# Mutating a minibinder against the transcriptional repressor DicA

The target was the transcriptional repressor DicA, from Eubacteriales.

Target sequence: MAIFDYDQIGKRIKKRRTELGYSQLDLYKLTGITNFYISKIENGHVDLTFKTLEKLCVALDVDFVYILTGKTLDVGLIDSLAEIQEYYLKSERNRRIIEKHLELIKMLIEEDEA

Starting binder sequence: HKSFFFSPSFYRGKDFRELLELALLFFFDEKELKELYQDAKEQVEEKEAKVKKMKEEGGDEEEIEQIEEEVEDLKDQLEIYEAALKAYQELENQ

Here is the predicted structure of the unmutated complex.
Amino acid sequence: MAIFDYDQIGKRIKKRRTELGYSQLDLYKLTGITNFYISKIENGHVDLTFKTLEKLCVALDVDFVYILTGKTLDVGLIDSLAEIQEYYLKSERNRRIIEKHLELIKMLIEEDEA
Amino acid sequence: HKSFFFSPSFYRGKDFRELLELALLFFFDEKELKELYQDAKEQVEEKEAKVKKMKEEGGDEEEIEQIEEEVEDLKDQLEIYEAALKAYQELENQ
């Protein structure tokens, strides 16, 4: 089983590139990634490395979480979740505090959806 | 799709590696991360063997350099997976 769906990843990269009006050559000039390799990435024929992903996302001004998963998350939220996770991992007491607050948030989300 | 999300202009106080570690923990469980780790490790081994054979047989130097760069990238990627997996191991020990 492929954890990353590289066919879909490639499609999202191609979609963003074409939205910006970039040719594969334009993207090569911005990233140093050859036209040949970009073509293989867009068609899902290679498992791209995280360094290649970073270069593409910078050049395409696109969210790497979106490219990897098809989903979007706010950067500020992810950063806040990082701080929460560090706190969560320090002790059992901290974990219980976080878990209680998550239960409340889930209840509020369920009320809004009802 | 909004352009400010995870772009370099929004990596305040965090670098791409740190954000990627967090995204991995957010989207993948320990089993999936172990599979990602093992797959990347196998790719390193396969690519290193391929480069060794190409050098012995006088293969294309540009192709060799590309594959060597991919190996270096994958080794850095293994470190990222290891960091994410340590977080799960710490949770199991509590």
């Amino acid at each position: 089983m492929a954890i990353f769906d590289y066919d879909q990843i490639g499609k999202r990269i191609k979609k963003r590139r074409t939205e910006l009006g970039y040719s594969q050559l334009d993207l090569y000039k911005l990233t140093g990634i050859t036209n040949f390799y970009i073509s293989k990435i867009e068609n899902g024929h290679v498992d791209l490395t995280f360094k290649t992903l970073e270069k593409l996302c910078v050049a395409l001004d696109v969210d790497f979480v979106y490219i990897l998963t098809g989903k979007t998350l706010d950067v500020g939220l992810i950063d806040s979740l990082a701080e929460i996770q560090e706190y969560y991992l320090k002790s059992e007491r901290n974990r219980r505090i976080i878990e209680k607050h998550l239960e409340l948030i889930k209840m509020l989300i369920e009320e809004d959806e009802a | 799709h909004k352009s400010f999300f995870f772009s370099p202009s929004f990596y305040r106080g965090k670098d791409f590696r740190e954000l990627l570690e967090l995204a991995l923990l957010f989207f993948f469980d320990e089993k999936e991360l172990k599979e990602l780790y093992q797959d990347a490790k196998e790719q390193v081994e396969e690519k290193e063997a391929k480069v060794k054979k190409m050098k012995e047989e006088g293969g294309d130097e540009e192709e060799i350099e590309q594959i060597e760069e991919e190996v270096e990238d994958l080794k850095d990627q293994l470190e990222i997976y290891e960091a994410a997996l340590k977080a799960y191991q710490e949770l199991e020990n509590q």

Nothing here was measured experimentally; all structures and effects on binding are computational predictions.

Mutant 1. F5K, L19I and Q94M changed both end loops and helix 1. The binder's Phe5 had rested on the target's Asp63, Leu19 had grazed Phe64 and Ile78, and Gln94 had hydrogen-bonded to the Leu89 backbone. The predicted change was neutral, and the starting design remained the baseline. Lys5 found no steady partner, while Ile19 settled against the target's Phe64 and Met94 against Ser91 and Glu92, so gains and losses may have cancelled.

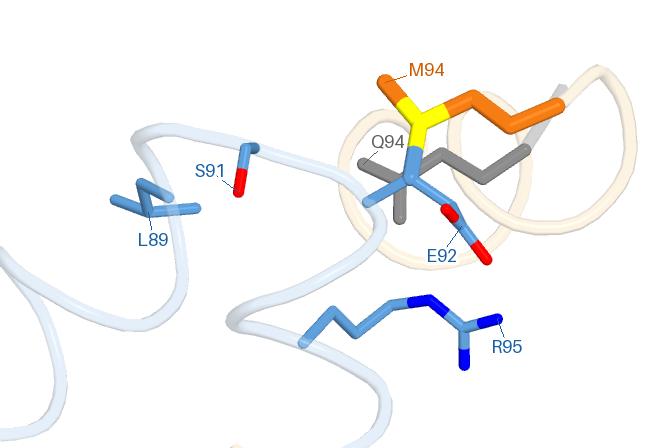
Q94M near the target's Leu89, Ser91 and Glu92, with the old side chain gray, the new one orange and target residues blue. In every panel, a dashed line is a polar contact in that particular model; a bond that most other predictions lack is treated as absent in the text.

Mutant 2. D76L replaced a helix 3 aspartate that just reached the target's Lys51. Predicted affinity fell. The complex could not be modelled reliably, so the loss of a favorable charge near that lysine is only a possible explanation.

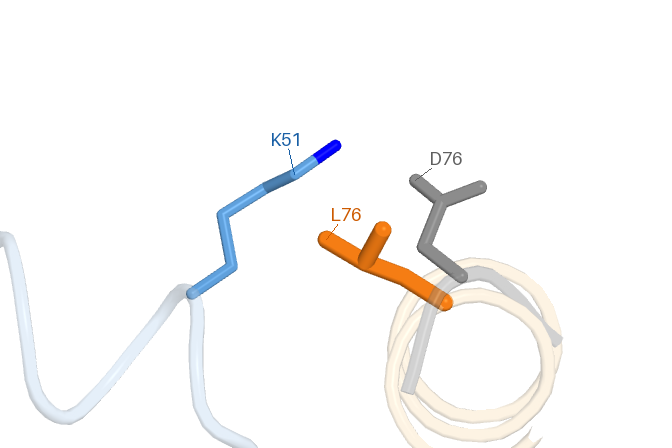
D76L overlaid on the earlier pose, beside the target's Lys51.

Mutant 3. F6E put an acid in the N-terminal loop, where Phe6 had lain against the target's Asp63 and Phe64. Computed binding came out about equal to the baseline. The pose was uncertain, leaving no clear account of why losing the ring cost so little.

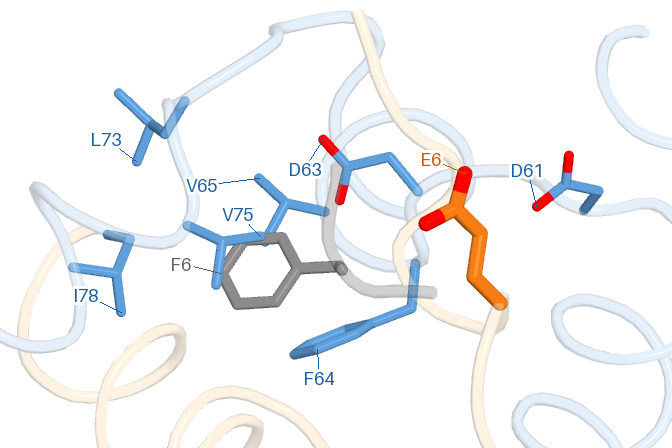
F6E overlaid on the earlier pose, near the target's Asp63 and Phe64.

Mutant 4. H1K changed the first residue, which touched the target's Thr72, and L36W enlarged a helix 2 leucine lying against the target's Ile3 and Phe4. Together they produced a predicted loss of binding, with no dependable pose. Tryptophan may have been too bulky, but its effect was not isolated.

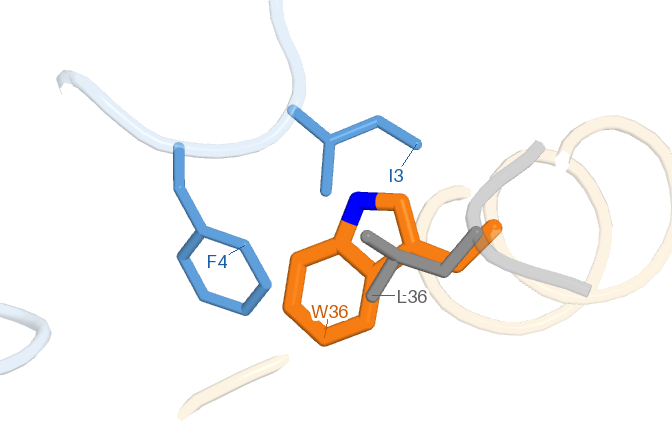
L36W beside the target's Ile3 and Phe4.

Mutant 5. L20V shortened a helix 1 residue contacting the target's Phe50 and Phe64, and E70Y replaced a helix 3 glutamate hydrogen-bonded to the target's Tyr37. The pair made a better predicted binder and became the baseline. The pose shifted, with Val20 keeping both phenylalanines and Tyr70 lying against the target's Thr49. The binder's Asp39 no longer sat close to the target's Asp47, which may have relieved repulsion.

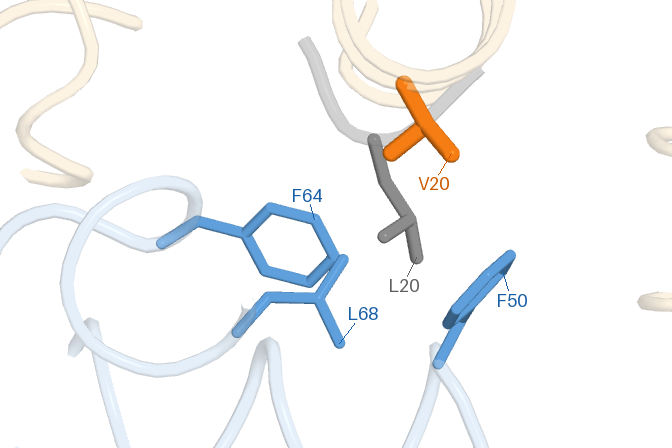
L20V with the target's Phe50, Phe64 and Leu68.

Mutant 6. K2F, F5Y and F28E altered loops, and L91K altered helix 3. Lys2 and Leu91 had no steady partners, whereas Phe5 now touched the target's Ile78 and Phe28 covered its Ile3 and Phe4. Overall, the prediction was a setback. No trustworthy pose emerged, though a carboxylate at 28 would plausibly suit that hydrophobic patch poorly.

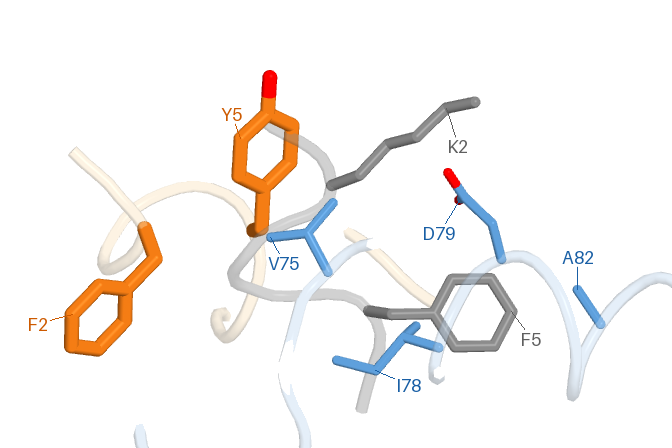
F5Y and K2F overlaid on the earlier pose, near the target's Val75, Ile78, Asp79 and Ala82.

Mutant 7. E18D and L24A in helix 1 were combined with E35H in helix 2. Glu18 made no lasting contact, Leu24 met the target's Phe50, and Glu35 met its Ile3. Predicted affinity dropped sharply, and the binder could not be placed with confidence. Trimming Leu24 may have removed support for the target's Phe50, although any of the three could have contributed.

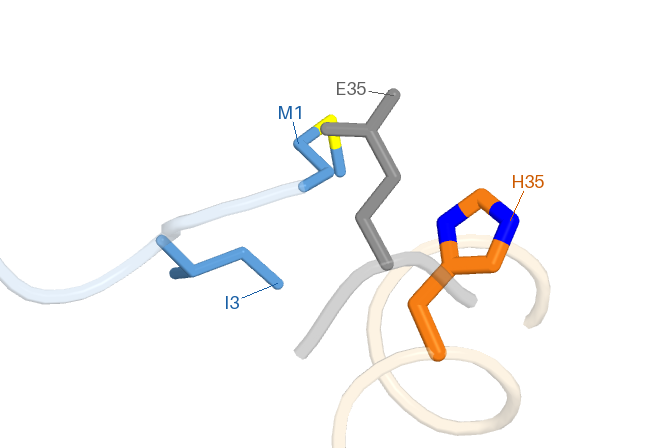
E35H near the target's Met1 and Ile3.

Mutant 8. S9A changed a serine in the N-terminal loop with no stable target contact. Modelled binding was about the same as the baseline. Alanine did not engage the target either, suggesting that the hydroxyl mattered little.

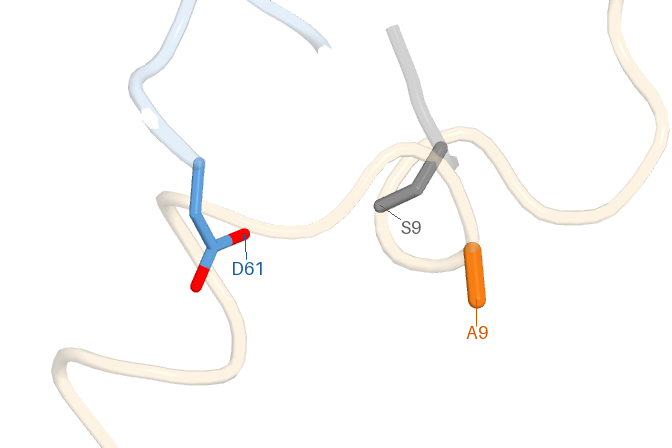
S9A near the target's Asp61.

Mutant 9. D76W replaced the helix 3 aspartate, which by now formed a salt bridge with the target's Lys51. It produced a predicted gain and was carried forward. The pose shifted, and Trp76 lay against the target's Phe50 and Lys51, while the binder's Glu69 paired with the target's Lys55. A broad indole can cover both an aromatic ring and a lysine's aliphatic stem. Leucine had fared worse here, albeit in an earlier baseline, so hydrophobicity alone probably was not enough.

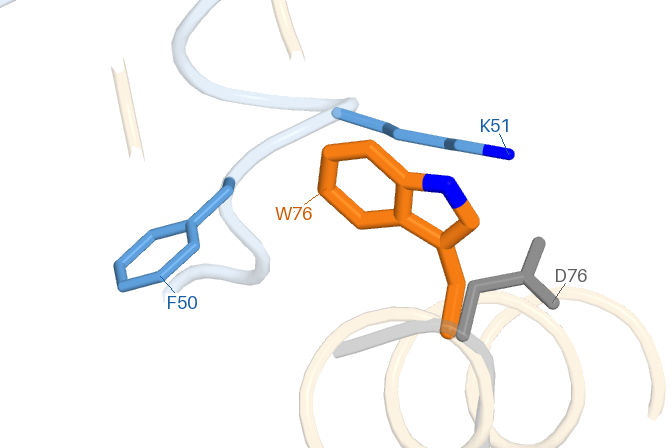
D76W with the target's Phe50 and Lys51, the old binder overlaid on the new pose.

Mutant 10. A23F and F26L in helix 1 came with Q77D in helix 3. Ala23 touched the target's Val65, Phe26 had no steady partner, and Gln77 contacted the target's Thr49 and Phe50, hydrogen-bonding to the latter's backbone. The result was a better predicted binder and the next baseline. In a shifted pose, Phe23 reached the target's Phe4, Phe64, Val65, Leu68 and Thr69, Leu26 met Leu81 and Gln85, and Asp77 preserved the glutamine's interactions. Filling the hydrophobic pocket at 23 is an attractive explanation, but it was not tested alone.

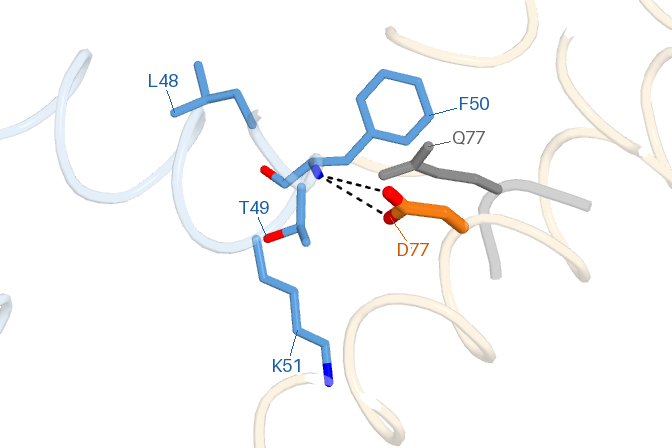
Q77D with the target's Thr49, Phe50 and Lys51.

Mutant 11. L26K changed the helix 1 leucine against the target's Leu81 and Gln85, and L74I changed a helix 3 leucine against its Thr49. In the prediction, this was a setback. The pose moved, Lys26 disengaged, Ile74 only brushed the threonine, and the binder's Leu25 lost its backbone hydrogen bond to the target's Gln85. Charge at 26 and altered branching at 74 may each have loosened the fit.

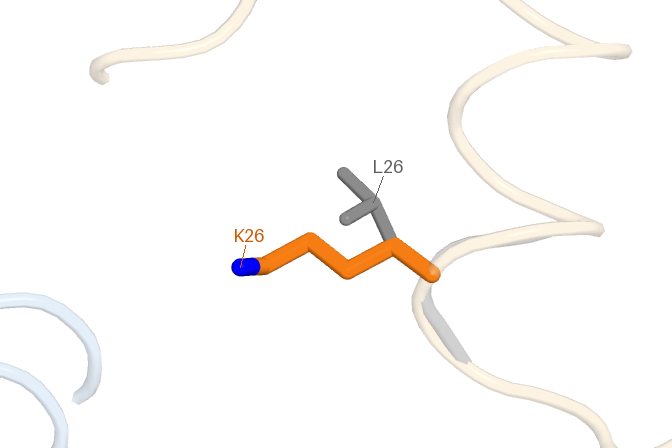
L26K, with the old binder overlaid on the new pose and no target residue near enough to draw.

Mutant 12. F10Y and F28Y in the loops joined E32Q and Q43L in helix 2. Phe10 had no steady contact, Phe28 touched the target's Ile3 and Phe4, Glu32 touched Ile3, and Gln43 hydrogen-bonded to Asp47. Computed affinity rose, and all four were kept. Tyr10 reached the target's Val75, Tyr28 and Gln32 retained their partners, and Leu43 rested on Asp47. The binder's Tyr70 also gained the target's Val46 and a hydrogen bond to the Asp47 backbone, so a closer fit along that loop may have helped.

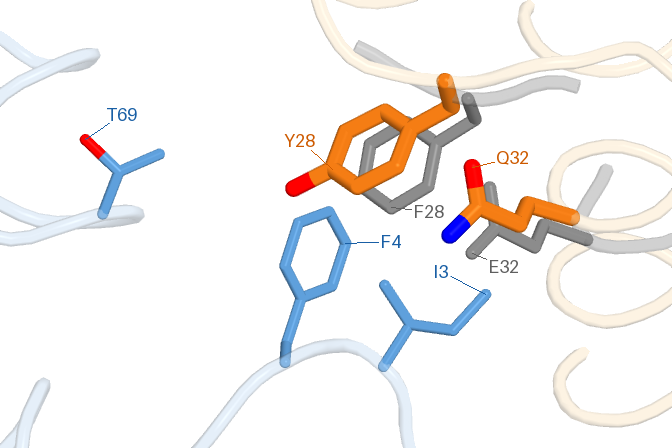
F28Y and E32Q with the target's Ile3, Phe4 and Thr69.

Mutant 13. S7L replaced another N-terminal loop serine lacking a steady partner. Predicted binding came out level with the baseline. Leucine made no lasting contact either, so its extra hydrophobic surface apparently went unused.

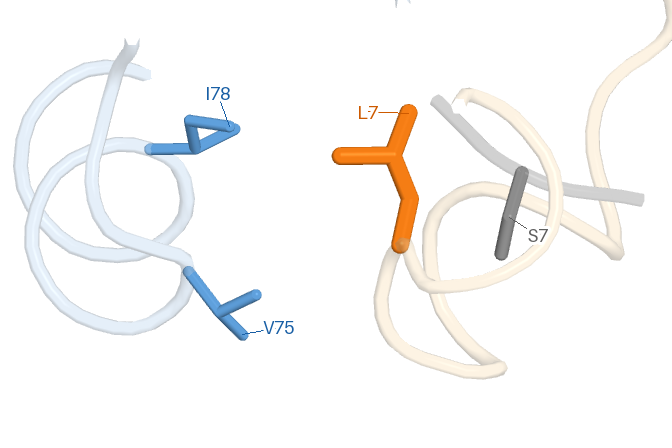
S7L near the target's Val75 and Ile78, the old binder overlaid on the new pose.

Mutant 14. V20Y in helix 1 was combined with Y70H and Y81E in helix 3. Val20 contacted the target's Phe50 and Phe64, Tyr70 its Val46, Asp47 and Thr49, and Tyr81 its Phe50. They produced a modelled loss of binding. The pose shifted: Tyr20 kept only the target's Phe50, His70 skimmed Asp47 and Thr49, and Glu81 disengaged. A new salt bridge from the binder's Lys47 to the target's Asp47 apparently could not offset the poorer packing.

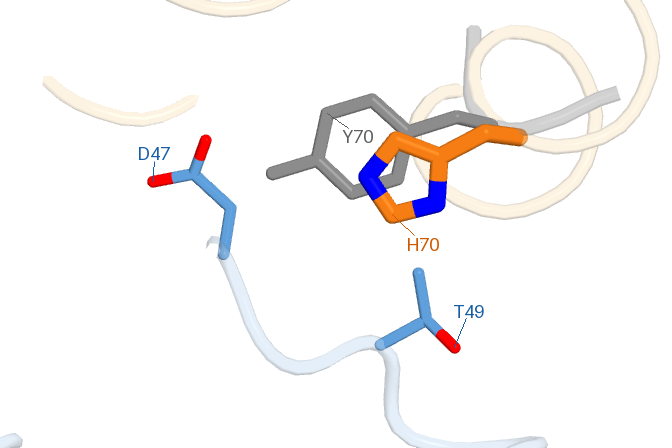
Y70H with the target's Asp47 and Thr49, the old binder overlaid on the new pose.

Mutant 15. S7L was paired with D39N in helix 2, and neither original residue held a steady contact. The mutant was predicted to be an equivalent binder. Both replacements stayed unengaged, and with Asp39 already clear of the target's Asp47, there was probably little repulsion left to remove.

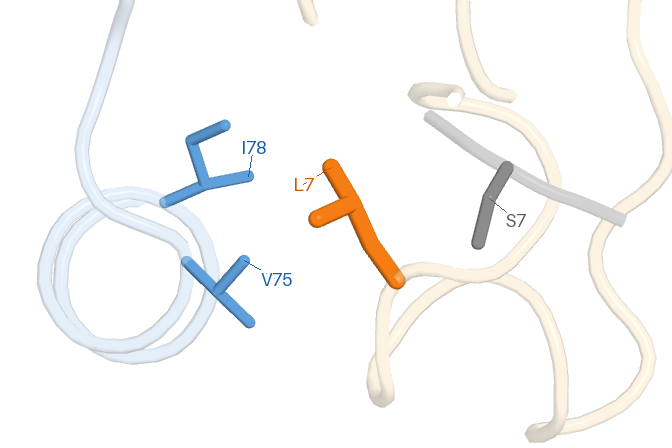
S7L near the target's Val75 and Ile78, with the old binder superposed on the new pose.

Mutant 16. F23Y and F27Y added hydroxyls in helix 1, alongside I80K in helix 3 and Q94L at the C-terminus. Phe23 occupied its pocket, Phe27 touched the target's Val65, Thr69 and Leu73, Ile80 touched Phe50, and Gln94 was free. The predicted outcome was a severe setback. Tyr23 lost the target's Phe4 and Thr69, Tyr27 lost Leu73, and Lys80 left Phe50, although Leu94 reached Arg96. Polar groups at these hydrophobic sites were the likely cost, but their separate effects are unknown.

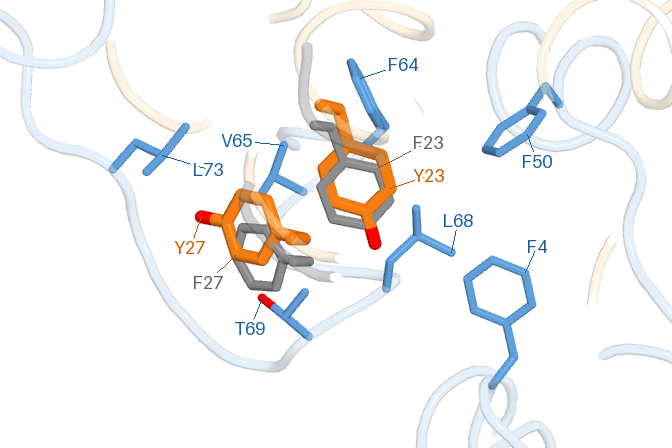
F23Y and F27Y among the target's Phe4, Phe64, Val65, Leu68, Thr69 and Leu73, the old binder overlaid on the new pose.

Mutant 17. F6L shrank the loop phenylalanine then lying against the target's Phe64, Val65 and Ile78. Predicted affinity hardly moved. Leu6 only grazed the target's Asp63 and Phe64; taken with F6E, this suggests that the ring contributed less than its contacts implied.

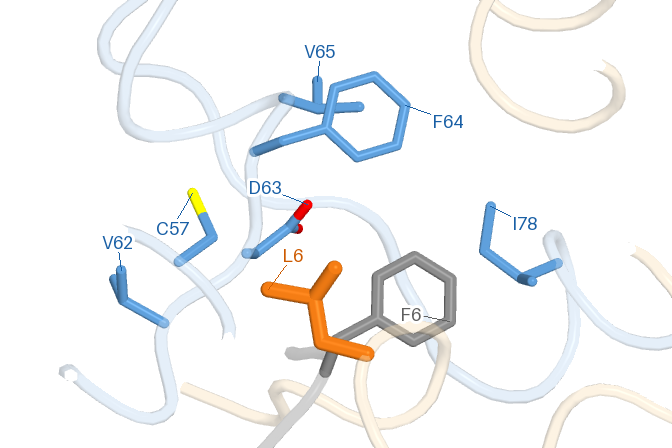
F6L near the target's Asp63, Phe64, Val65 and Ile78.

Mutant 18. S7L at the unengaged loop serine was combined with L19A, which trimmed a helix 1 leucine touching the target's Phe64. Computed binding stayed about equal to the baseline. Leu7 remained free and Ala19 still reached the phenylalanine, so a long side chain seemed unnecessary at 19.

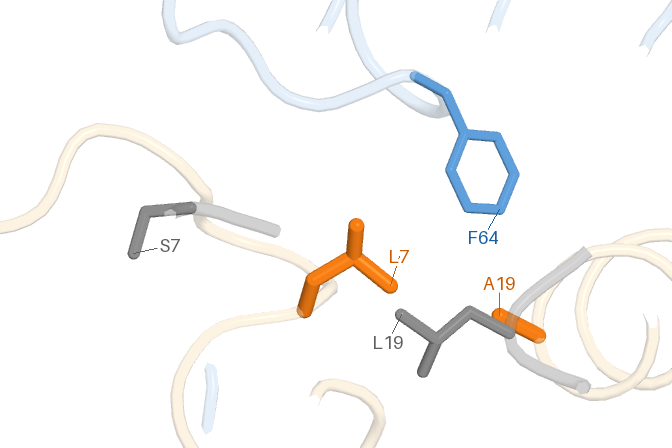
L19A and S7L, with the target's Phe64.

The best design was mutant 12, carrying F10Y, L20V, A23F, F26L, F28Y, E32Q, Q43L, E70Y, D76W and Q77D. It was predicted to bind far better than the starting design, with a confidently modelled interface.

Final binder sequence: HKSFFFSPSYYRGKDFRELVELFLLLFYDEKQLKELYQDAKELVEEKEAKVKKMKEEGGDEEEIEQIEEYVEDLKWDLEIYEAALKAYQELENQ

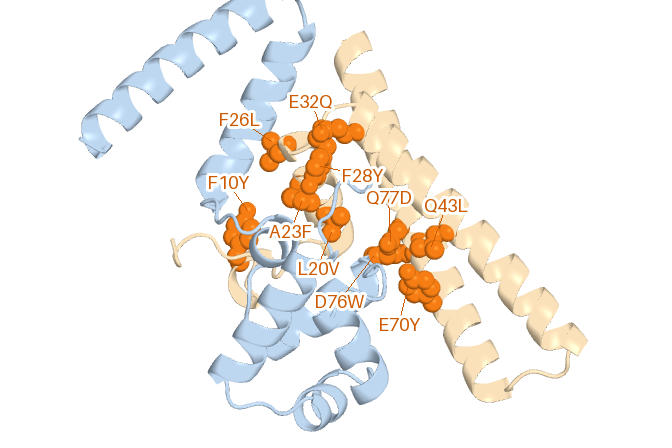
The final complex, with the target pale blue, the binder pale orange and the side chains that differ from the start as orange spheres.

The predictions favored broad hydrophobic coverage of this target. On helix 1, that meant Phe16 and a compact Val20 against the target's Phe50 and Phe64, phenylalanines at 23 and 27 on the surface around its Val65 and Thr69, and Leu26 against its Leu81. The binder's Tyr28 and Leu36 covered the target's Ile3 and Phe4. On helix 3, Trp76, the only gain traced to a single mutation, joined Ile80 and Tyr81 around the target's Phe50. Leu74 met the target's Thr49, while Tyr70 and Asp77 supplied hydrogen bonds to the backbone of its Asp47 and Phe50.

The predictions disfavored leucine at binder position 76. They also disfavored mutants with charges at 26, 28, 80 or 81, hydroxyls at 23 and 27, extra bulk at 20 or 36, or alanine at 24, though all of these came in combinations and some lacked reliable poses. Positions 6, 7, 9, 19 and 39 tolerated the substitutions tried but offered no predicted gain.